The target is 8-oxo-dGTP diphosphatase from Alphaproteobacteria: MQITDPKNIKTVVCIALVNEDDHILLCQRPPKKHLSGLWEFPGGKVEKGETPENAVIREVKEELNIDISQKCIAPLTFTEFDYKNFYLLLLLYVCRKWEGEPQSMENNLLKWVKPNMLRKYKMPPADDALIYSIQDLF

The starting antibody Fv, its heavy chain (HC) and light chain (LC) each numbered sequentially: VH: QVQLVQSGAEVKKPGASVKVSCKAFGYNFTVKFIHWVRQAPGQGLEWVGWIFGGSGDTNYAQKFQGRVTMTRDTSISTAYMELSRLRSDDTAVYYCARKSSRHDAFDIWGQGTMVTVSS VL: DIQMTQSPSSVSASVGDRVTIACRASESIVGELNWYQQRPGKAPQLLIYADNLLASGVPSRFSGSGSGTDFTLTINSLQPEDFATYYCQQSWENPYTFGGGTKLEIK

Predicted starting complex, target first:
């Protein structure tokens, strides 16, 4: 039996932004040839030398043009997904307070979604796995 | 129109410092990264580091740690790269480039700034 | 750090030829291999991103292929304006490293 090399782990952060109506923000990337119509929580990869909390703050500024204080975010849960060429570790944060109004900075569609309606939106497998934990907050 | 415009050519002596500017037009500077890449005469491209327009956070290649400082001024949508203790092998064209958030490629490049270090 | 190895370092070809340029990463990367074209005396320009997607305005005679550690840029039906140096680059992790370049000379 041949011992295989361990897969590279890719750490990605995402965030459940919860507004005053207890709705969660979802983003939909513009259709691509191979990925069309999927919804996801805002987030992105953690850069080498960056903490996960700073990555989530940077990603929401980059994608949505909002400013979040580190004191206002909290880790909620994580999930894992085994892709062909790497292993995804997806860290979910929650935040209820920020400065500014979320804007689509990358031609994403944005939608505020009631927690019990989250499963109506098609998501990547890793994001979909987070829905139950988010719903438990309400 | 989206573009990056850099400051003009510089001639420096060894041991001096140089500060190159990169002014952004046509997009929201505070939501994008600016990367710096240099190219010695007749050579390939070498990554120097990045600055995020919004926070001013930086990341530098290990080779430049301690000699490079990247800053920005959001009021004029301008990024800066300062390289100190210059050596003759720092002679290069220094480019700034915008990183796309979705695919991480450098989709907009400045015209380049030639920095010549000679005795 | 991820090393990018590019071959050949130069190639001469005629207008109308098909040219391929290889790029190998020292580690597997996923969806983060980019190609740039640099004309003499000019800044690089994005040609292909995400392994195989054409940047805006890039002619369809250019294509990217490959995955993991081995990638290829192909130019079908070479045109006079394609005389340039081509670089691959990974954006998988810092430092974002480049291949050594391939100079394409038109006979």
């Amino acid at each position: 039996m041949q011992i295989t090399d361990p897969k590279n782990i890719k750490t990605v952060v995402c965030i459940a932004l919860v507004n005053e109506d207890d709705h969660i923000l979802l983003c939909q990337r513009p259709p691509k040839k191979h990925l069309s119509g999927l919804w996801e929580f805002p987030g992105g990869k953690v850069e080498k030398g960056e903490t996960p909390e700073n990555a989530v703050i940077r990603e929401v500024k980059e994608e949505l043009n909002i400013d979040i204080s580190q004191k206002c975010i909290a880790p909620l849960t994580f999930t894992e997904f085994d892709y062909k060429n790497f292993y995804l570790l997806l860290l979910l944060y929650v935040c209820r307070k920020w400065e500014g109004e979320p804007q689509s900075m990358e031609n994403n569609l944005l939608k505020w979604v009631k927690p019990n309606m989250l499963r109506k939106y098609k998501m990547p497998p890793a994001d979909d796995a987070l829905i139950y934990s988010i719903q438990d907050l309400f | 129109q989206v573009q990056l415009v850099q400051s003009g050519a510089e001639v420096k002596k060894p041991g001096a410092s140089v500060k190159v500017s990169c002014k952004a037009f046509g997009y929201n500077f505070t939501v994008k990264f600016i990367h710096w890449v240099r190219q010695a005469p007749g050579q390939g491209l070498e990554w120097v580091g990045w600055i995020f327009g919004g926070s001013g956070d930086t990341n530098y290649a290990q080779k430049f740690q301690g000699r490079v400082t990247m800053t920005r001024d959001t009021s004029i949508s301008t990024a800066y790269m300062e390289l100190s203790r210059l050596r003759s092998d720092d002679t290069a064209v220094y480019y700034c480039a915008r990183k796309s958030s979705r695919h991480d490629a450098f989709d907009i490049w400045g015209q380049g700034t030639m920095v010549t270090v000679s005795s | 750090d991820i090393q990018m190895t590019q071959s050949p370092s130069s190639v001469s070809a005629s207008v109308g030829d098909r040219v391929t340029i290889a790029c190998r990463a020292s580690e597997s990367i996923v969806g983060e291999l980019n190609w740039y074209q640099q004309r003499p005396g000019k800044a690089p320009q994005l040609l292909i991103y995400a392994d195989n997607l054409l940047a805006s305005g890039v002619p369809s005679r250019f294509s990217g292929s490959g995955s993991g550690t081995d990638f290829t840029l192909t130019i079908n039906s070479l045109q006079p304006e394609d005389f340039a140096t081509y670089y691959c680059q990974q954006s998988w992790e810092n430092p974002y490293t480049f291949g050594g370049g391939t100079k394409l000379e038109i006979k």

All structures and binding changes here are computed predictions, not laboratory measurements.

## Candidate 1: HC D57N

HC D57, in CDR-H2, has no stable contact with the target. True or false: HC D57N would boost the predicted affinity.

True, predicted affinity goes up, and this candidate becomes the current lead. The asparagine has no stable contact either, so direct interactions do not explain the gain.

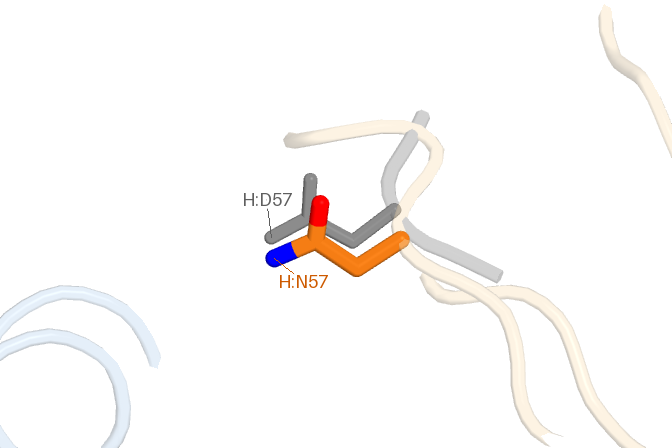
HC D57N, with the old side chain gray and the new one orange; target residues, blue in close-ups, are too distant to appear here. Only one of the repeated predictions is pictured each time, with dashes for its possible hydrogen bonds; a bond that most other predictions lack is treated as absent in the text.

## Candidate 2: HC D104L

HC D104, in CDR-H3, forms salt bridges with target K33 and K45. Could HC D104L strengthen binding?

No, predicted binding falls steeply, and the current lead stays. The antibody can no longer be placed on the target with confidence. Leucine has no charge to offer the lysines, which probably accounts for the loss.

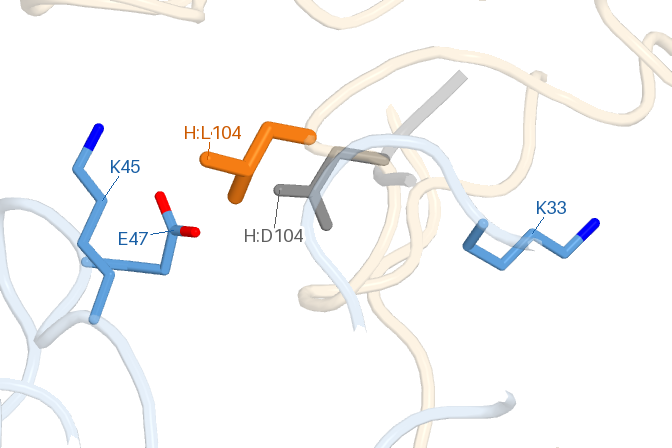
HC D104L beside target K33, K45 and E47.

## Candidate 3: HC-facing CDR-L3, LC Y96W

LC Y96 only grazes target K45 and E47 in the current lead. What verdict would you give LC Y96W?

Unfavourable: modelled binding goes down, and tyrosine stays. The tryptophan finds no lasting partner, although LC E32 gains a salt bridge with target K45. The larger ring may fit poorly, and it lacks the hydroxyl with which tyrosine can hydrogen-bond to target E47, as it does in the starting design.

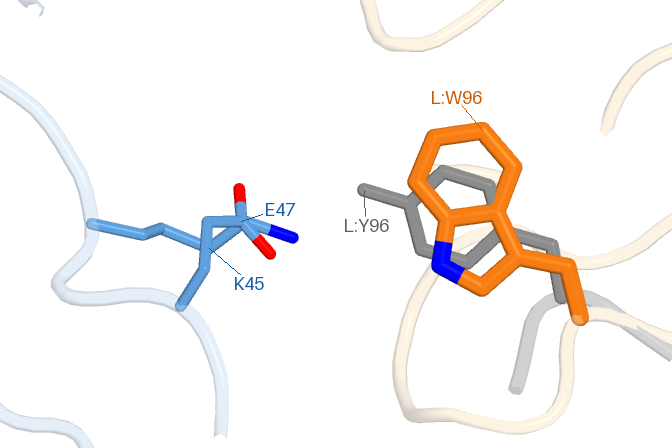
LC Y96W with target K45 and E47.

## Candidate 4: HC K32M

HC K32, in CDR-H1, makes no persistent contact with the target. With HC K32M, does the antibody become less sticky?

Yes, it is predicted to be far less sticky, and the mutation is dropped. No reliable bound arrangement emerges. The contacts do not explain this, but methionine is similar in length and uncharged, so the positive charge may matter.

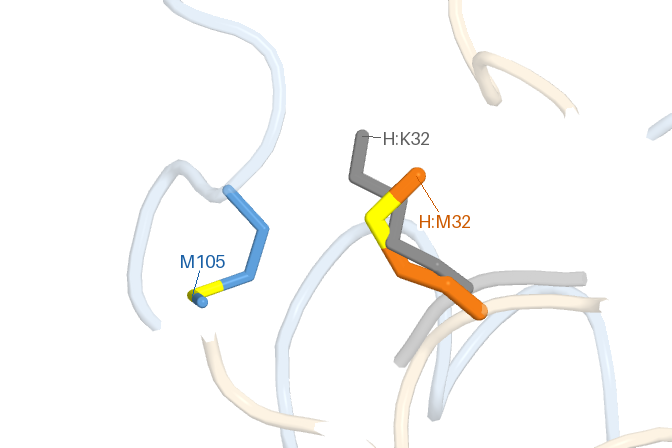
HC K32M near target M105.

## Candidate 5: HC K32R

The same lysine, without a regular target partner, now becomes arginine. Quick check on HC K32R: gain, loss, or wash?

A wash in predicted binding, so the current lead keeps lysine. Arginine hydrogen-bonds to the backbone of target E62 and M105, to no evident benefit. Set beside methionine, this suggests that keeping the charge matters more than adding those bonds.

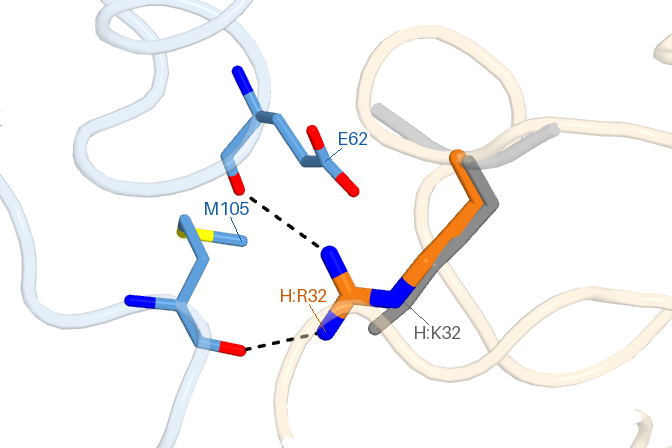
HC K32R with target E62 and M105.

## Candidate 6: LC N94D

LC N94, in CDR-L3, hydrogen-bonds to target E47 and, through its backbone, to target K48. True or false: LC N94D would raise the predicted affinity.

False, predicted affinity drops sharply, and asparagine stays. The aspartate rests against target K48 but brings a negative charge close to target E47, making repulsion the likely cause. HC K99 also shifts its salt bridge from target E62 to target E47.

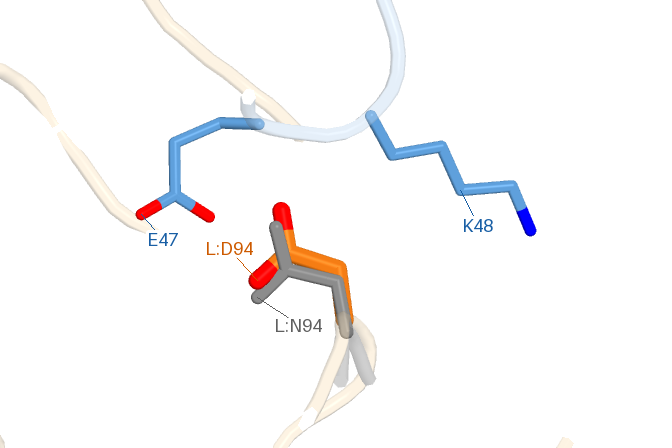
LC N94D beside target E47 and K48.

## Candidate 7: LC L53I

LC L53, in CDR-L2, lies against target K32. Could LC L53I improve binding?

No, binding is expected to stay level, and the current lead is unchanged. Isoleucine keeps no steady hold on the target, which suggests that the leucine's contact contributes little.

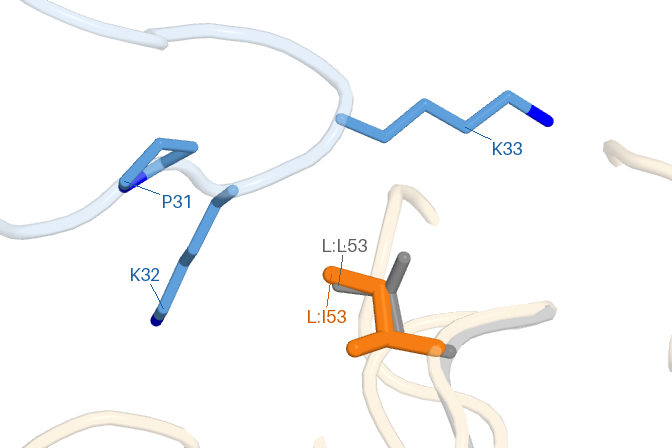
LC L53I with target P31, K32 and K33.

## Candidate 8: HC F52T

HC F52, in CDR-H2, packs against the target's helical residues R58, K61 and E62. What is your verdict on HC F52T?

Strongly unfavourable: computed binding falls a long way, so phenylalanine stays. The variant has no dependable placement on the target. The aromatic ring probably covers the hydrocarbon stems of these charged side chains, a surface too broad for threonine.

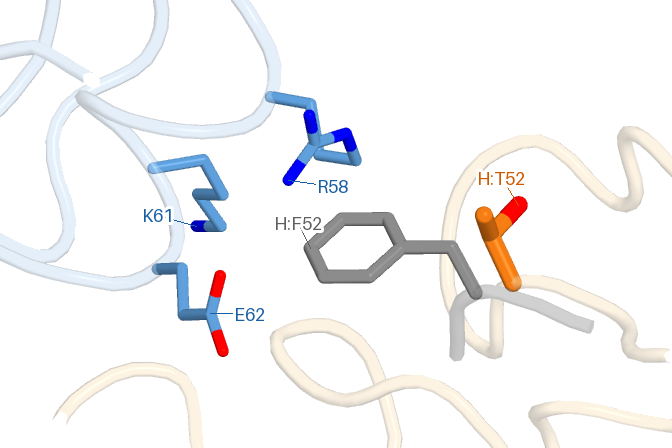
HC F52T beside target R58, K61 and E62.

## Candidate 9: HC K99N

HC K99, in CDR-H3, forms a salt bridge with target E62. Does HC K99N make the antibody less sticky toward the target?

Yes, much less sticky in the prediction, and the mutation is set aside. How this variant would dock is uncertain. Short, neutral asparagine presumably cannot replace a positive charge that reaches the target's acidic residues.

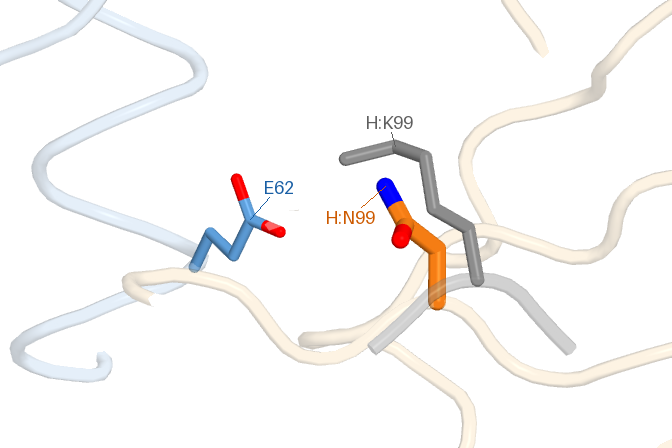
HC K99N with target E62.

## Candidate 10: LC E32Y

LC E32, in CDR-L1, makes a salt bridge with target K33 in the current lead. Is LC E32Y a gain, a loss, or a wash?

A large predicted loss, so glutamate stays. The modelled complex is too uncertain to read new contacts from. Tyrosine removes a negative charge next to target lysines and adds bulk, and either could be responsible.

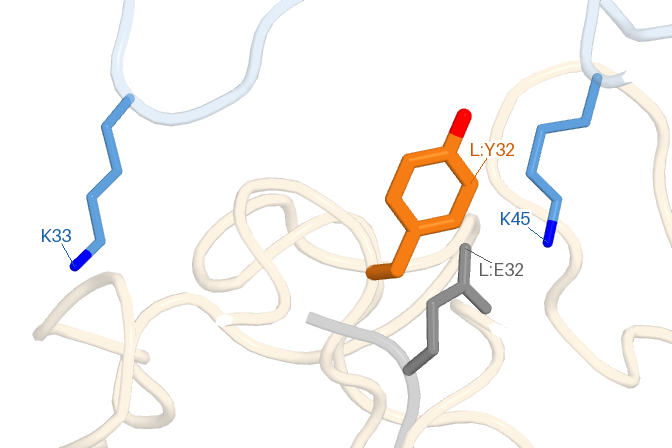
LC E32Y near target K33 and K45.

## Candidate 11: LC E32P

The same glutamate, paired with target K33, now becomes proline. True or false: LC E32P would boost the predicted affinity.

False, predicted affinity is far lower, and the current lead stands. Proline makes no consistent target contact, and LC V30 loses its packing against target N85. Proline may distort the loop, but the missing negative charge is the simplest explanation shared with tyrosine.

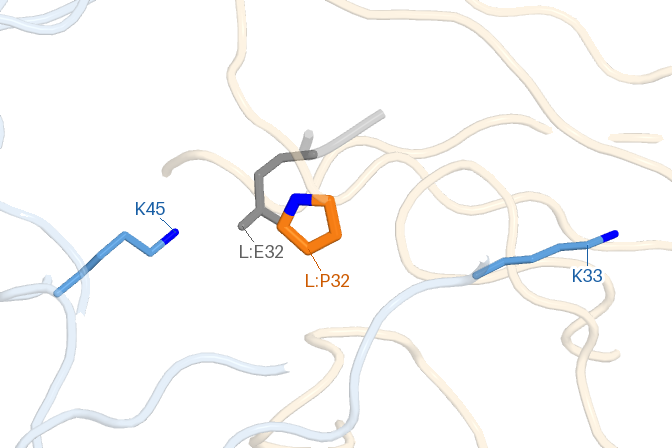
LC E32P near target K33 and K45.

## Candidate 12: LC W92F

LC W92, in CDR-L3, nestles against target K10 and F86, and its backbone hydrogen-bonds to that lysine. Could LC W92F tighten binding?

No, it is predicted to weaken binding greatly, and tryptophan is retained. No trustworthy binding geometry results. Phenylalanine is still aromatic, but its smaller ring may be unable to span both target residues.

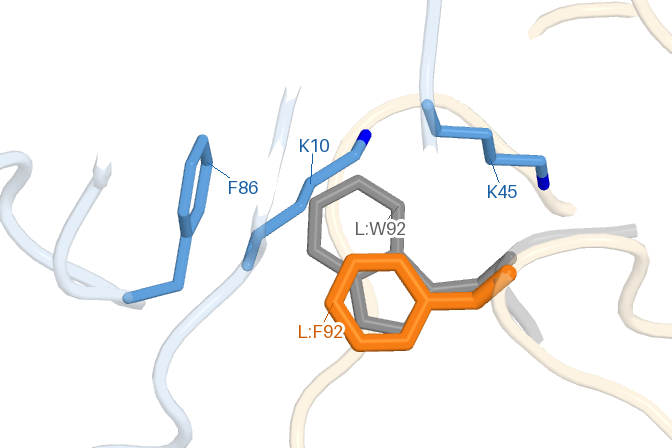
LC W92F with target K10, K45 and F86.

## Candidate 13: HC V31A

HC V31, in CDR-H1, sits against target K61, E62 and N65. How would you judge HC V31A?

Unfavourable: predicted binding declines, and valine stays. Alanine only brushes target K61 and E62. HC N28 gains a hydrogen bond to target N65, but this apparently does not repay the packing lost with valine's methyl groups.

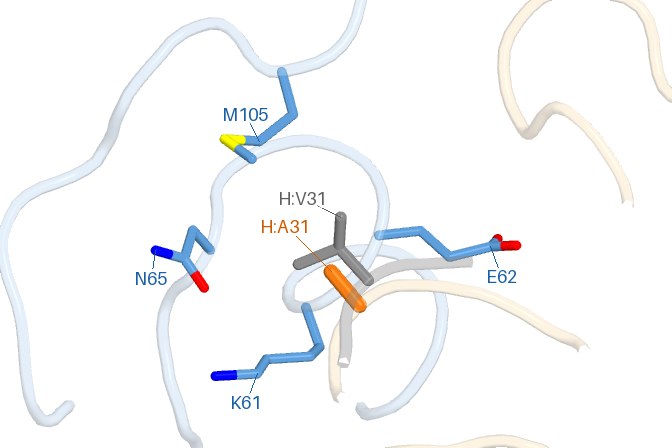
HC V31A beside target K61, E62, N65 and M105.

## Candidate 14: HC K99R

HC K99 is salt-bridged to target E62 in the current lead. With HC K99R, does the antibody become less sticky?

No, it is predicted to be stickier, and this candidate, which also carries HC D57N, becomes the current lead. Arginine forms its salt bridge with target E47 instead, despite lying near the positive target R58, and HC R102 gains packing against target P30. Unlike asparagine, arginine preserves the charge, and its longer reach and broad guanidinium group may suit this site better than lysine does.

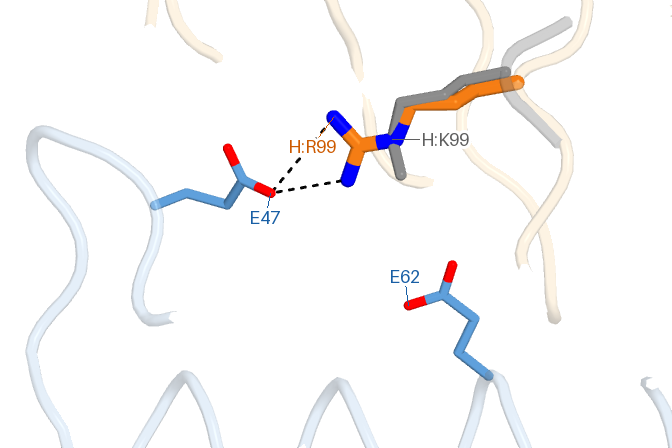
HC K99R with target E47 and E62.

## Candidate 15: LC W92F

In the new current lead, LC W92 rests on target K10 and F86, and its backbone hydrogen-bonds to target K10 and K45. Quick check on LC W92F in this setting: gain, loss, or wash?

A predicted loss, though less severe than before, and tryptophan stays. Phenylalanine keeps the packing with target K10 and the backbone bond to target K45, but loses the contact with target F86 and the bond to target K10. HC R102 gains a hydrogen bond to the backbone of target E106. The result again suggests that this site needs the larger ring.

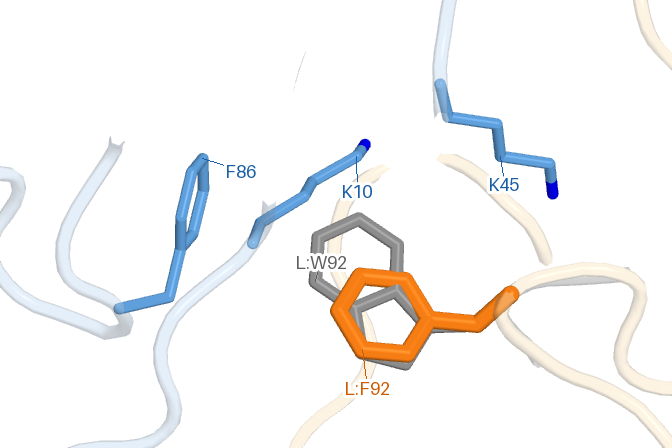
LC W92F beside target K10, K45 and F86.

## Candidate 16: LC L53I

LC L53 now makes only glancing contact with target P31. True or false: LC L53I would boost the current lead's predicted affinity.

False, predicted affinity stays about level, and leucine is kept. This time isoleucine does lie against target K32. That contact comes and goes with little effect, so it is probably peripheral.

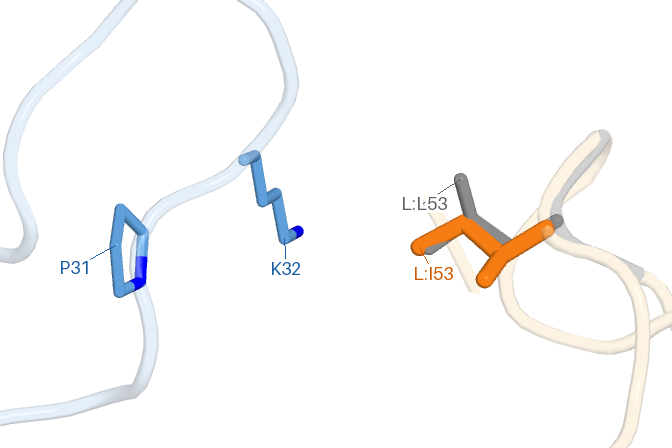
LC L53I with target P31 and K32.

## What this target wants from a binder

The best design overall is candidate 14, carrying HC D57N and HC K99R. It is predicted to bind far better than the starting antibody, with moderate confidence in the modelled interface.

Its sequence: VH: QVQLVQSGAEVKKPGASVKVSCKAFGYNFTVKFIHWVRQAPGQGLEWVGWIFGGSGNTNYAQKFQGRVTMTRDTSISTAYMELSRLRSDDTAVYYCARRSSRHDAFDIWGQGTMVTVSS VL: DIQMTQSPSSVSASVGDRVTIACRASESIVGELNWYQQRPGKAPQLLIYADNLLASGVPSRFSGSGSGTDFTLTINSLQPEDFATYYCQQSWENPYTFGGGTKLEIK

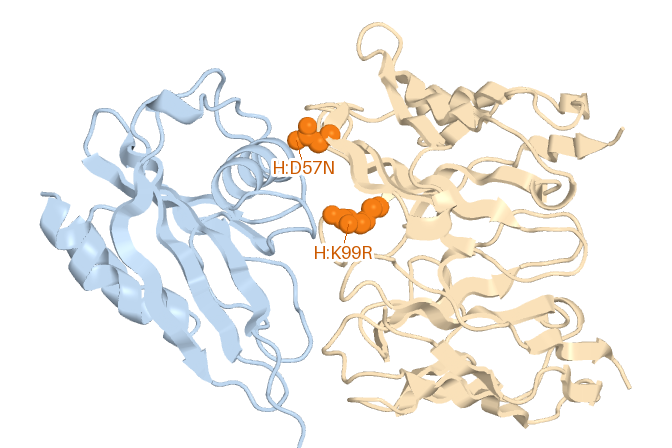
The whole final complex, with the target pale blue, the binder pale orange and the side chains that differ from the start as orange spheres.

The predictions favor matching the target's charges locally. They prefer a long, positive side chain at HC 99, best as arginine paired with target E47, and acidic ones at HC 104 and LC 32, near target K33 and K45. In the final model, HC D104 pairs with target K45, while LC D51 rather than LC E32 engages target K33. Lysine or arginine is favored at HC 32, and asparagine over aspartate at HC 57, though contacts explain neither preference.

They also favor ample nonpolar packing: valine at HC 31 and phenylalanine at HC 52 against the target's helical patch around K61 and E62, and tryptophan at LC 92 across target K10 and F86. Near target E47 and K48, the neutral, polar LC N94 and LC Y96 are worth keeping, while LC 53 accepts either leucine or isoleucine.

The changes to avoid, on these predictions, are shrinking the packing residues, neutralizing the favored charges, enlarging LC Y96 to tryptophan and placing a negative charge beside target E47.